Replacements in a minibinder against a Treponema Protein NO VEIN C-terminal domain-containing protein

Target sequence: MKGLMKKIPDECCEYYGNDKILVCQENKRKFVMHNNSGRNLLKIRVDGCLITSGTRCDFAVDDNSTDVYLIELKGKDLRKACIQLKNSYKYFKKNFSYKTIHCRVVLSKISSPAVASCELKEMLKMVKEEKISFKYKNDRLDEILE

Starting minibinder, 80 residues: NALLDGLSGLIEVVAKDYLGKTVDEAVEAVIEFSELLIPASADPEDLKYLDENGKFTPEMREAAEKKYRPRVEEIFAEAQ

Structure prediction before any mutation:
């Protein structure tokens, strides 16, 4: 069951299972998935494993081969996180057939990063055009899977 | 309002794409991007400024227009 998509190397698969809680963490920043119905989740190391060149997000979580969550755990730079998620979205859209691609950012502090960048504007434009589920939050982002 | 202060950077980035169009169109675009950004922020307190369709409440829309329009007008004037 590891690497359910044939294009995901086993060494990039950090977890496969149906635990009620799945955590992606970098330092104090957490993305926490609440797997209430026990869906099969595959945690993928993207940065430095699945994608080795260019800008990319930190992790991906495959939700039962239907949806994928692209996760960036970034300090204070929402602008750079948007670039990384845009590029990772393009990679996943090109190489896989997920029904929905979700984009998630966890920051250590938001000190007005959301309002001052062309990168965020371009991300929001893509979110609207591609109907992406995009969320960002300080410190901890909880995702409820029903 | 602190939310509108935090969103004011959108004025600069969005309005410049609307040079050659009208101030009304540029203000509307800044409002639209504000309405897209609020759900993305994942702060449930900020959702109170949006109705069930993801649009600013009438009060918040009025506040946003009053804050955005003067700066958009300045950007348009500076570009001439």
């Amino acid at each position: 069951m590891k690497g359910l998509m044939k294009k995901i190397p086993d060494e990039c698969c950090e977890y496969y299972g149906n635990d009620k809680i799945l955590v992606c963490q970098e330092n104090k920043r957490k993305f926490v998935m609440h797997n209430n119905s026990g869906r099969n989740l595959l945690k993928i190391r993207v940065d430095g494993c699945l994608i080795t060149s260019g800008t990319r997000c930190d992790f991906a979580v495959d939700d039962n081969s239907t949806d994928v969550y692209l996760i960036e755990l970034k300090g204070k730079d929402l602008r750079k996180a948007c670039i990384q998620l845009k590029n990772s979205y393009k990679y996943f859209k090109k190489n896989f057939s997920y029904k929905t691609i979700h984009c998630r950012v966890v920051l250590s502090k938001i000190s007005s990063p959301a309002v001052a960048s062309c990168e965020l504007k371009e991300m929001l434009k893509m979110v609207k055009e591609e109907k992406i589920s995009f969320k960002y939050k300080n410190d901890r982002l909880d995702e409820i899977l029903e | 309002n602190a939310l509108l202060d935090g969103l004011s950077g959108l004025i600069e980035v969005v309005a410049k794409d609307y040079l050659g169009k009208t101030v009304d169109e540029a203000v509307e675009a800044v409002i639209e991007f504000s309405e897209l950004l609020i759900p993305a922020s994942a702060d449930p307190e900020d959702l109170k400024y949006l109705d069930e369709n993801g649009k600013f409440t009438p009060e918040m829309r009025e506040a946003a227009e009053k804050k955005y329009r003067p700066r958009v007008e300045e950007i348009f004037a500076e570009a001439q």

All structures and binding outcomes here are computer predictions, not measurements.

1. The first round makes F33A in the binder's second helix, and computed binding drops sharply. F33 lies against K121, L124 and K125 on a target helix, while the alanine variant cannot be placed reliably. The ring probably matters because it covers both the leucine and the greasy stems of the lysines, which a methyl group cannot do.

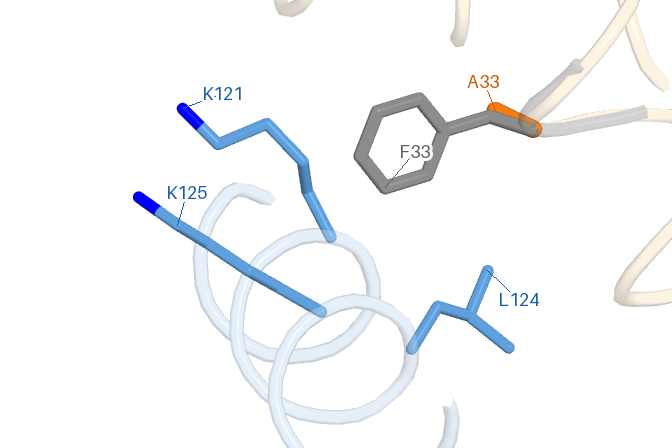
F33A overlaid on the earlier pose near target K121, L124 and K125, with the old side chain gray, the new one orange and target residues blue. The close-ups each come from a single predicted structure, whose polar contacts are dashed; the text follows the consensus of the predictions, so the two can differ.

2. S41V, in the binder loop after the second helix, is predicted to destabilize the complex severely. Serine rests against Y136 on a target strand, and with valine no dependable binding arrangement emerges. A branched side chain may crowd this spot or disfavor the loop's shape.

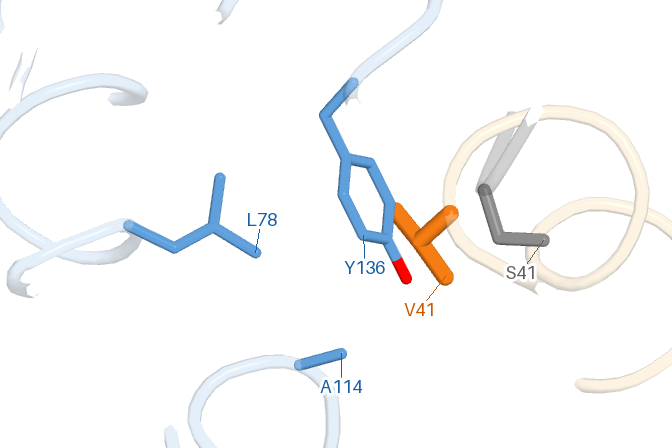
S41V overlaid on the earlier pose, with target L78, A114 and Y136.

3. With S41Y, the design ranks far worse than the starting sequence, which is still the current lead. Serine's contact with target Y136 again gives way to an uncertain placement. Since both a branched and an aromatic residue fare badly, the simplest inference is that binder position 41 needs to stay small.

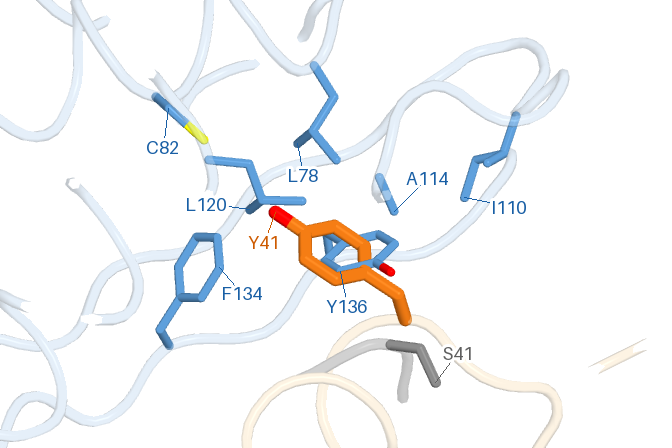
S41Y overlaid on the earlier pose, with surrounding target residues including I110, L120, F134 and Y136.

4. Together, G6L and F33Y are predicted to stabilize the complex. In the binder's first helix, G6 only grazes target V115, whereas leucine reaches both I110 and V115, and binder L10 now meets V115 too. Y33 keeps the contact with target K121 but loses L124 and K125. The added hydrophobic contact is a plausible source of the gain, though neither replacement is tested alone. The pair becomes the current lead.

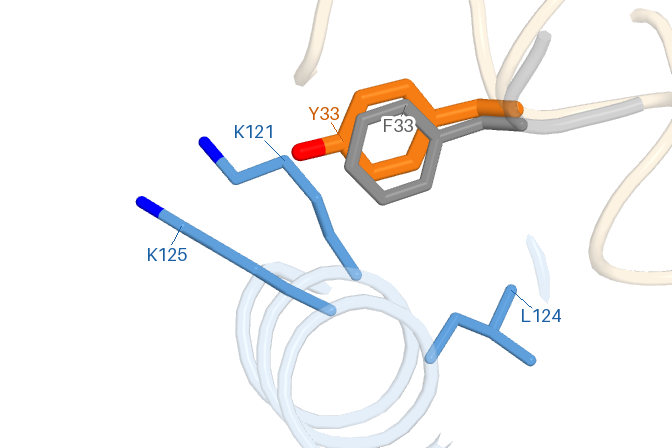
F33Y with target K121, L124 and K125.

5. Combining G9N with A40I is expected to hurt a great deal, and the variant has no trustworthy pose. In the current lead, binder G9 skims target V115 and A116. A40, at the end of the second helix, sits against target F134 and Y136 and forms a backbone hydrogen bond with Y136. Asparagine might crowd the first site, or branched isoleucine might disturb that bond.

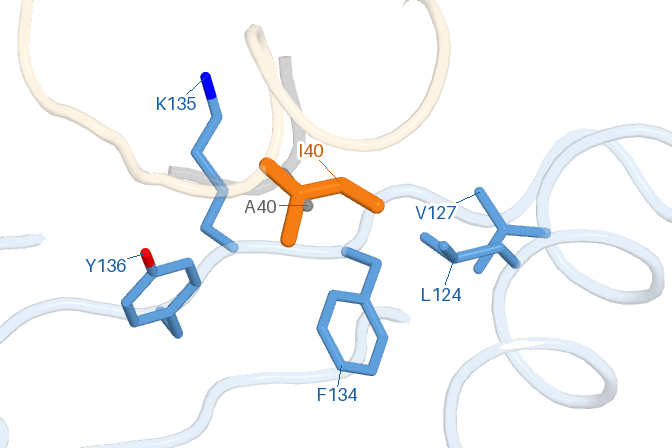
A40I with target L124, V127 and the strand from F134 to Y136.

6. Computed binding falls steeply with L6G and A42V, leaving the binder's position unresolved. Returning to glycine removes the side chain that covers target I110 and V115. Binder A42 lies beside target K135 and K137 and hydrogen-bonds to the Y136 backbone, an arrangement valine may upset. The two effects cannot be separated.

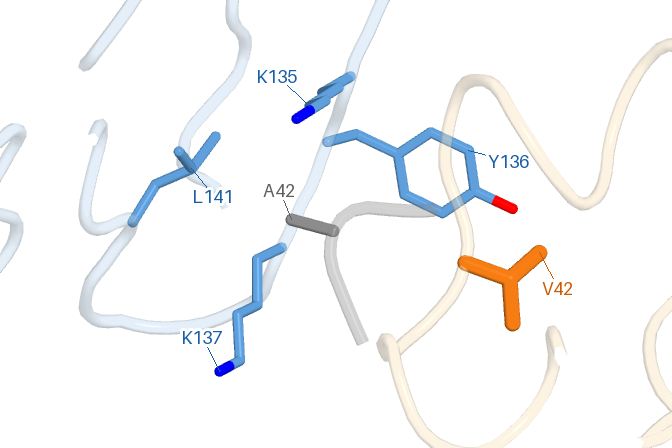
A42V overlaid on the earlier pose, with target K135, Y136, K137 and L141.

7. The pairing of V13E and L36K ranks far worse, with no credible docked structure. Binder V13 nestles against target A116, S117, C118 and K121, and binder L36 against L124 and K128. Both replacements put charge where a hydrophobic side chain meets the target. Glutamate could in principle pair with K121, but lysine at 36 would face the like charge of K128.

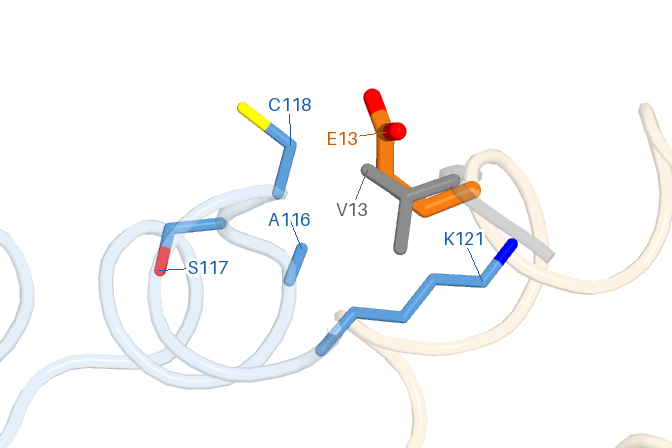
V13E with target A116, S117, C118 and K121.

8. Y33K with L36M is predicted to be strongly destabilizing, and the binder finds no clear placement. Lysine takes away the ring lying against target K121 and brings a positive charge toward a lysine-rich helix. Methionine offers a more flexible side chain where leucine meets target L124 and K128. Losing the ring fits round 1, although methionine may contribute.

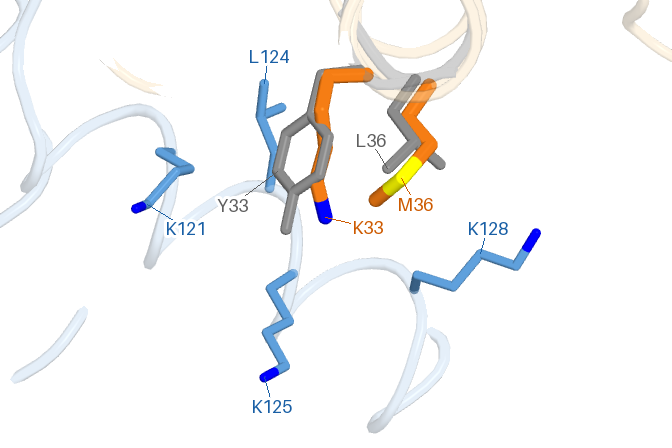
Y33K and L36M overlaid on the earlier pose, with target K121, L124, K125 and K128.

9. This round introduces V13T and L36S, and computed binding goes down a long way. The binder shifts, so T13 leaves target C118 and K121 and hydrogen-bonds to the S112 backbone. S36 only brushes L124 and no longer reaches K128, while binder L6 and L10 both lose target V115. The new hydrogen bond apparently cannot make up for the lost hydrophobic contact.

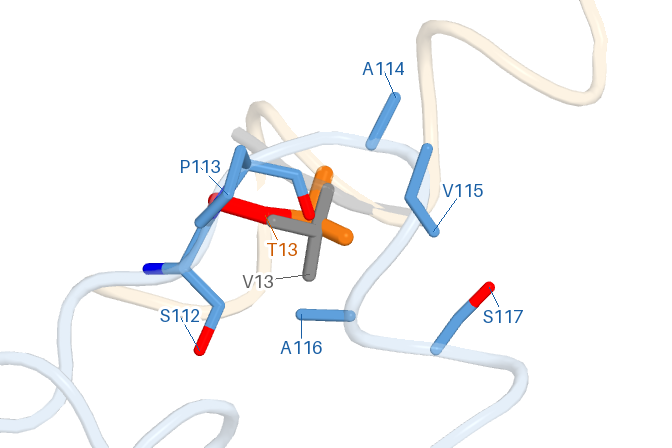
V13T with target S112 through S117, the old binder overlaid on the new pose.

10. On its own, L36I ranks better and is carried forward. Isoleucine keeps leucine's contacts with target L124 and K128 and adds V127, suggesting that branching near the backbone suits this face of the helix. The pose also moves: binder L6 trades target V115 for contacts including L78, and binder A2 and D5 reach Y136 and I110, respectively. Some of the gain may come from that repositioning.

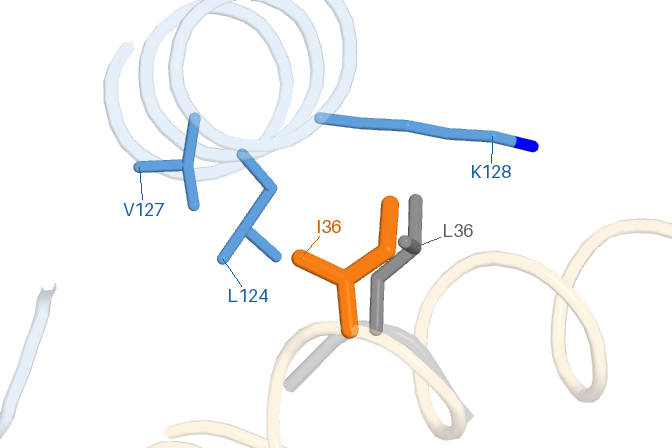
L36I with target L124, V127 and K128.

11. L6I plus I36M is expected to hurt badly. Binder L6 sits among target L78, L107, I110, L120 and Y136, but in the shifted pose I6 touches just I110 and S111. M36 holds target L124 and K128 while giving up V127. Both positions lose hydrophobic partners, so either could account for the drop.

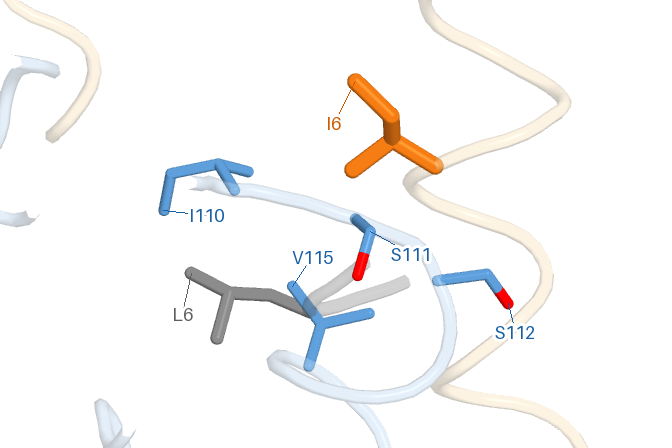
L6I with target I110, S111, S112 and V115, the old binder overlaid on the new pose.

12. With A40G and A42M, computed binding goes down. Binder G40 keeps its backbone hydrogen bond to target Y136 but loses alanine's side-chain contacts with F134 and Y136. M42 lies along target K135 and K137, without A42's backbone bond to Y136 or its contact with L141. A looser hold on the strand is a likely cause, though the shifted pose also brings binder D17 near the like-charged target E122.

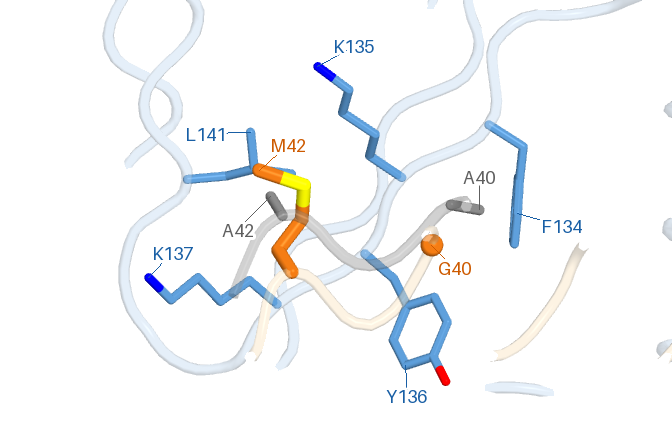
A42M and A40G with target F134 through K137 and L141.

13. I38V and P39K, late in the binder's second helix, are expected to help, and both join the current lead. Their own contacts do not explain why: residue 38 only grazes target Y136 before and after, and residue 39 has no consistent partner. Removing proline may let the helix end settle differently. As the pose shifts, binder L6 and L10 regain target V115, and binder E32 lies against K128.

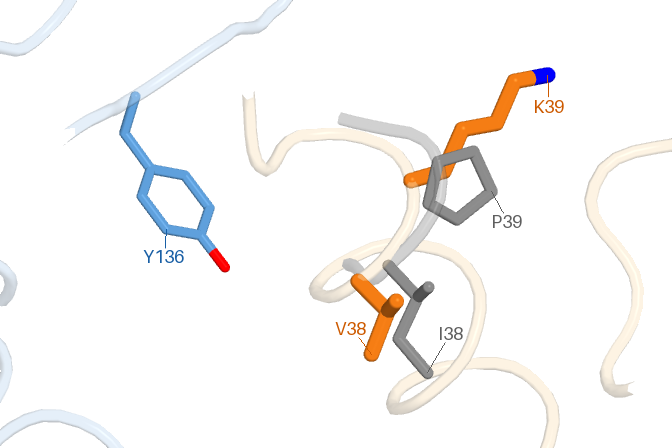
I38V and P39K with target Y136.

14. The design carrying A40S and S41L ranks far worse. S40 keeps the backbone bond to target Y136 and adds a hydrogen bond to the F134 backbone, and L41 still touches Y136. However, binder L37 loses its hydrogen bond to Y136, and binder L6 and V13 lose target I110 and C118, respectively. Enlarging residue 41 fits the trouble in rounds 2 and 3, but S40 may share responsibility.

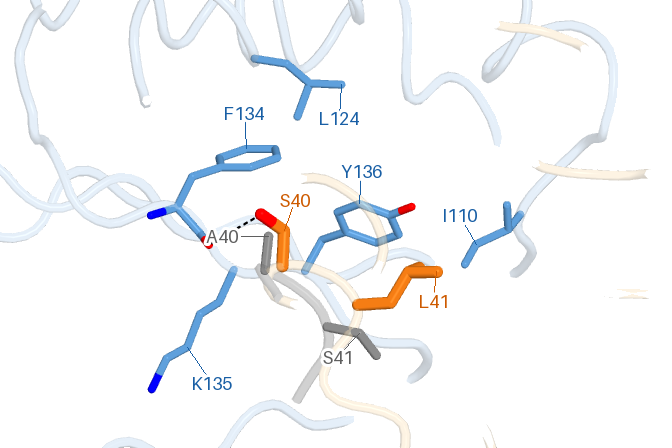
A40S and S41L with target I110, L124, F134, K135 and Y136.

15. G9D is predicted to destabilize the complex. Binder G9 skims target V115 and A116, whereas aspartate makes only glancing contact with A114. Binder L6 and L10 both lose V115, although L10 picks up L124. A charged side chain here may nudge the first helix off that hydrophobic patch without earning a salt bridge in return.

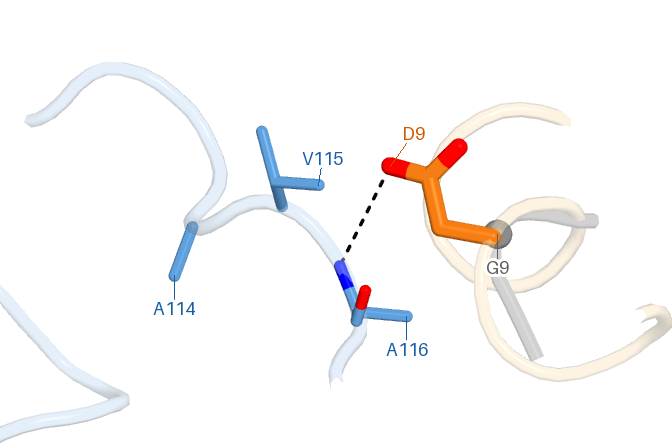
G9D with target A114, V115 and A116.

16. Computed binding is about unchanged by L6I and V14A, so the current lead stays. I6 exchanges target I110 and V115 for A114 and A116, and binder A14 still touches K121. Binder A2 and D5 form hydrogen bonds with target S112, perhaps offsetting the losses. Isoleucine at 6 can therefore be tolerated, which casts some suspicion on I36M in round 11, though the surrounding sequence differs.

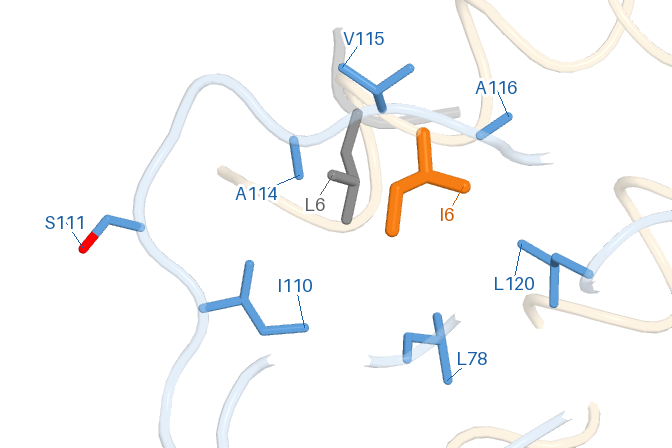
L6I with nearby target residues including I110, A114, V115 and A116.

17. The single replacement L37E sends computed binding sharply down. L37, in the binder's second helix, sits against target L120, L124 and Y136. Glutamate keeps L124 and hydrogen-bonds to Y136 and the A114 backbone, but loses L120, while binder L6 and L10 come off target V115. The cost of putting a carboxylate in this hydrophobic site probably outweighs its hydrogen bonds.

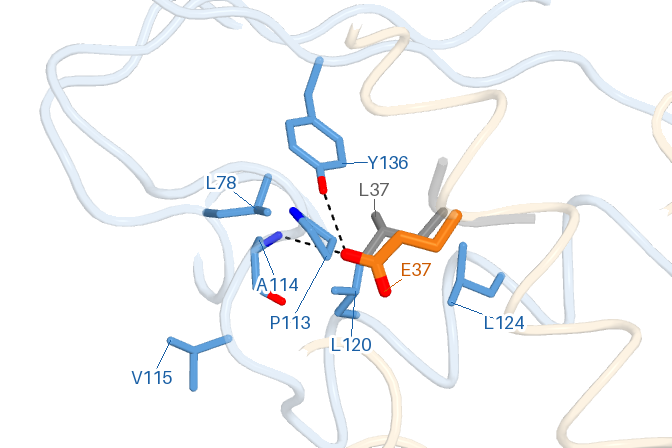
L37E with target residues including A114, L120, L124 and Y136.

18. L7A combined with A40F is predicted to destabilize the complex greatly. Binder L7 only brushes target V115, and alanine has no lasting contact. F40 retains A40's interactions with target F134 and Y136 and adds V127, yet binder L6 and L10 lose V115 and binder E32 no longer lies against K128. The rigid ring may pry at the interface, or L7 may be needed to support the first helix.

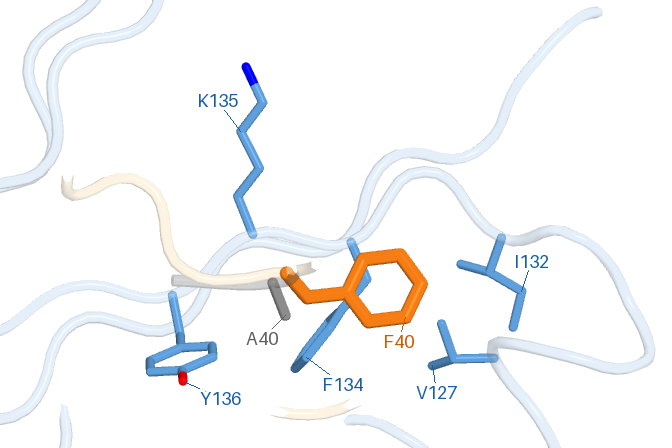
A40F with target V127, I132, F134, K135 and Y136.

19. With L37M and A40M, the design ranks about level with the current lead, which is retained. M37 keeps leucine's partners and adds target V115. M40 keeps its hold on the strand and reaches target L124 and V127, while binder I36 loses V127. Flexible hydrophobic side chains seem to fit here, at least together, but the extra contact brings no predicted gain.

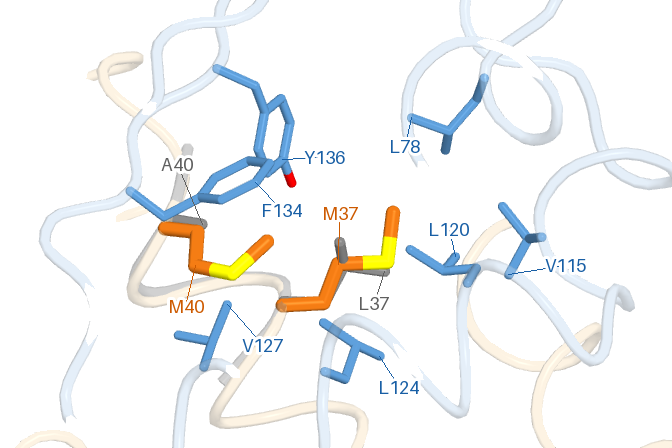
L37M and A40M with target residues including V115, L120, L124, V127, F134 and Y136.

The best design overall comes from round 13. It carries G6L, F33Y, L36I, I38V and P39K, ranks far better than the start, and has a confidently predicted interface.

Its sequence is: NALLDLLSGLIEVVAKDYLGKTVDEAVEAVIEYSEILVKASADPEDLKYLDENGKFTPEMREAAEKKYRPRVEEIFAEAQ

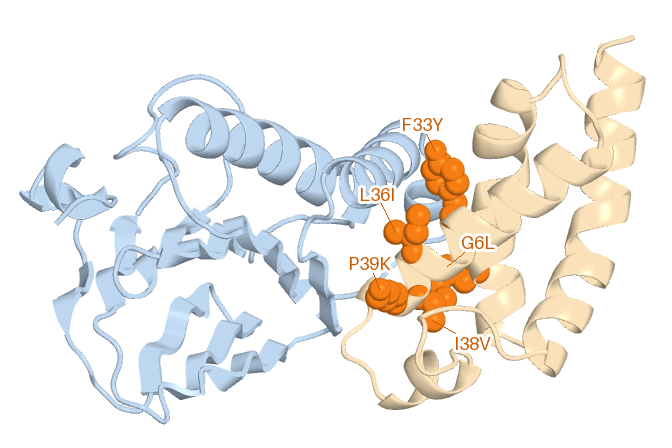
The whole final complex, with the target pale blue, the binder pale orange and side chains that differ from the start as orange spheres.

Against this target, the predictions favor hydrophobic coverage of the helical surface from V115 to K128. An aromatic residue at binder position 33 lies across target K121, L124 and K125, as Y33 does in the best design. Isoleucine at 36 meets L124, V127 and K128, and leucine or possibly methionine at 37 meets L120, L124 and Y136. On the binder's first helix, L6 and L10 cover the target's I110 and V115 patch, with V13 against C118 and K121. Binder D17 and E32 form salt bridges with target K121 and K128, though neither is varied.

Along the target strand, the predictions favor preserving backbone hydrogen bonds to Y136 from binder residues 37, 40 and 42. Alanine at 40 and 42 and serine at 41 suit this, and methionine at 40 is tolerated alongside M37. Valine at 38 and lysine at 39 are favored as a pair, probably indirectly.

The clearest things to avoid are shrinking residue 33 to alanine, enlarging residue 41, and placing an acid at 9 or 37. Polar or charged residues at 13 and 36, and methionine at 36, also look unfavorable, though that evidence comes only from paired replacements.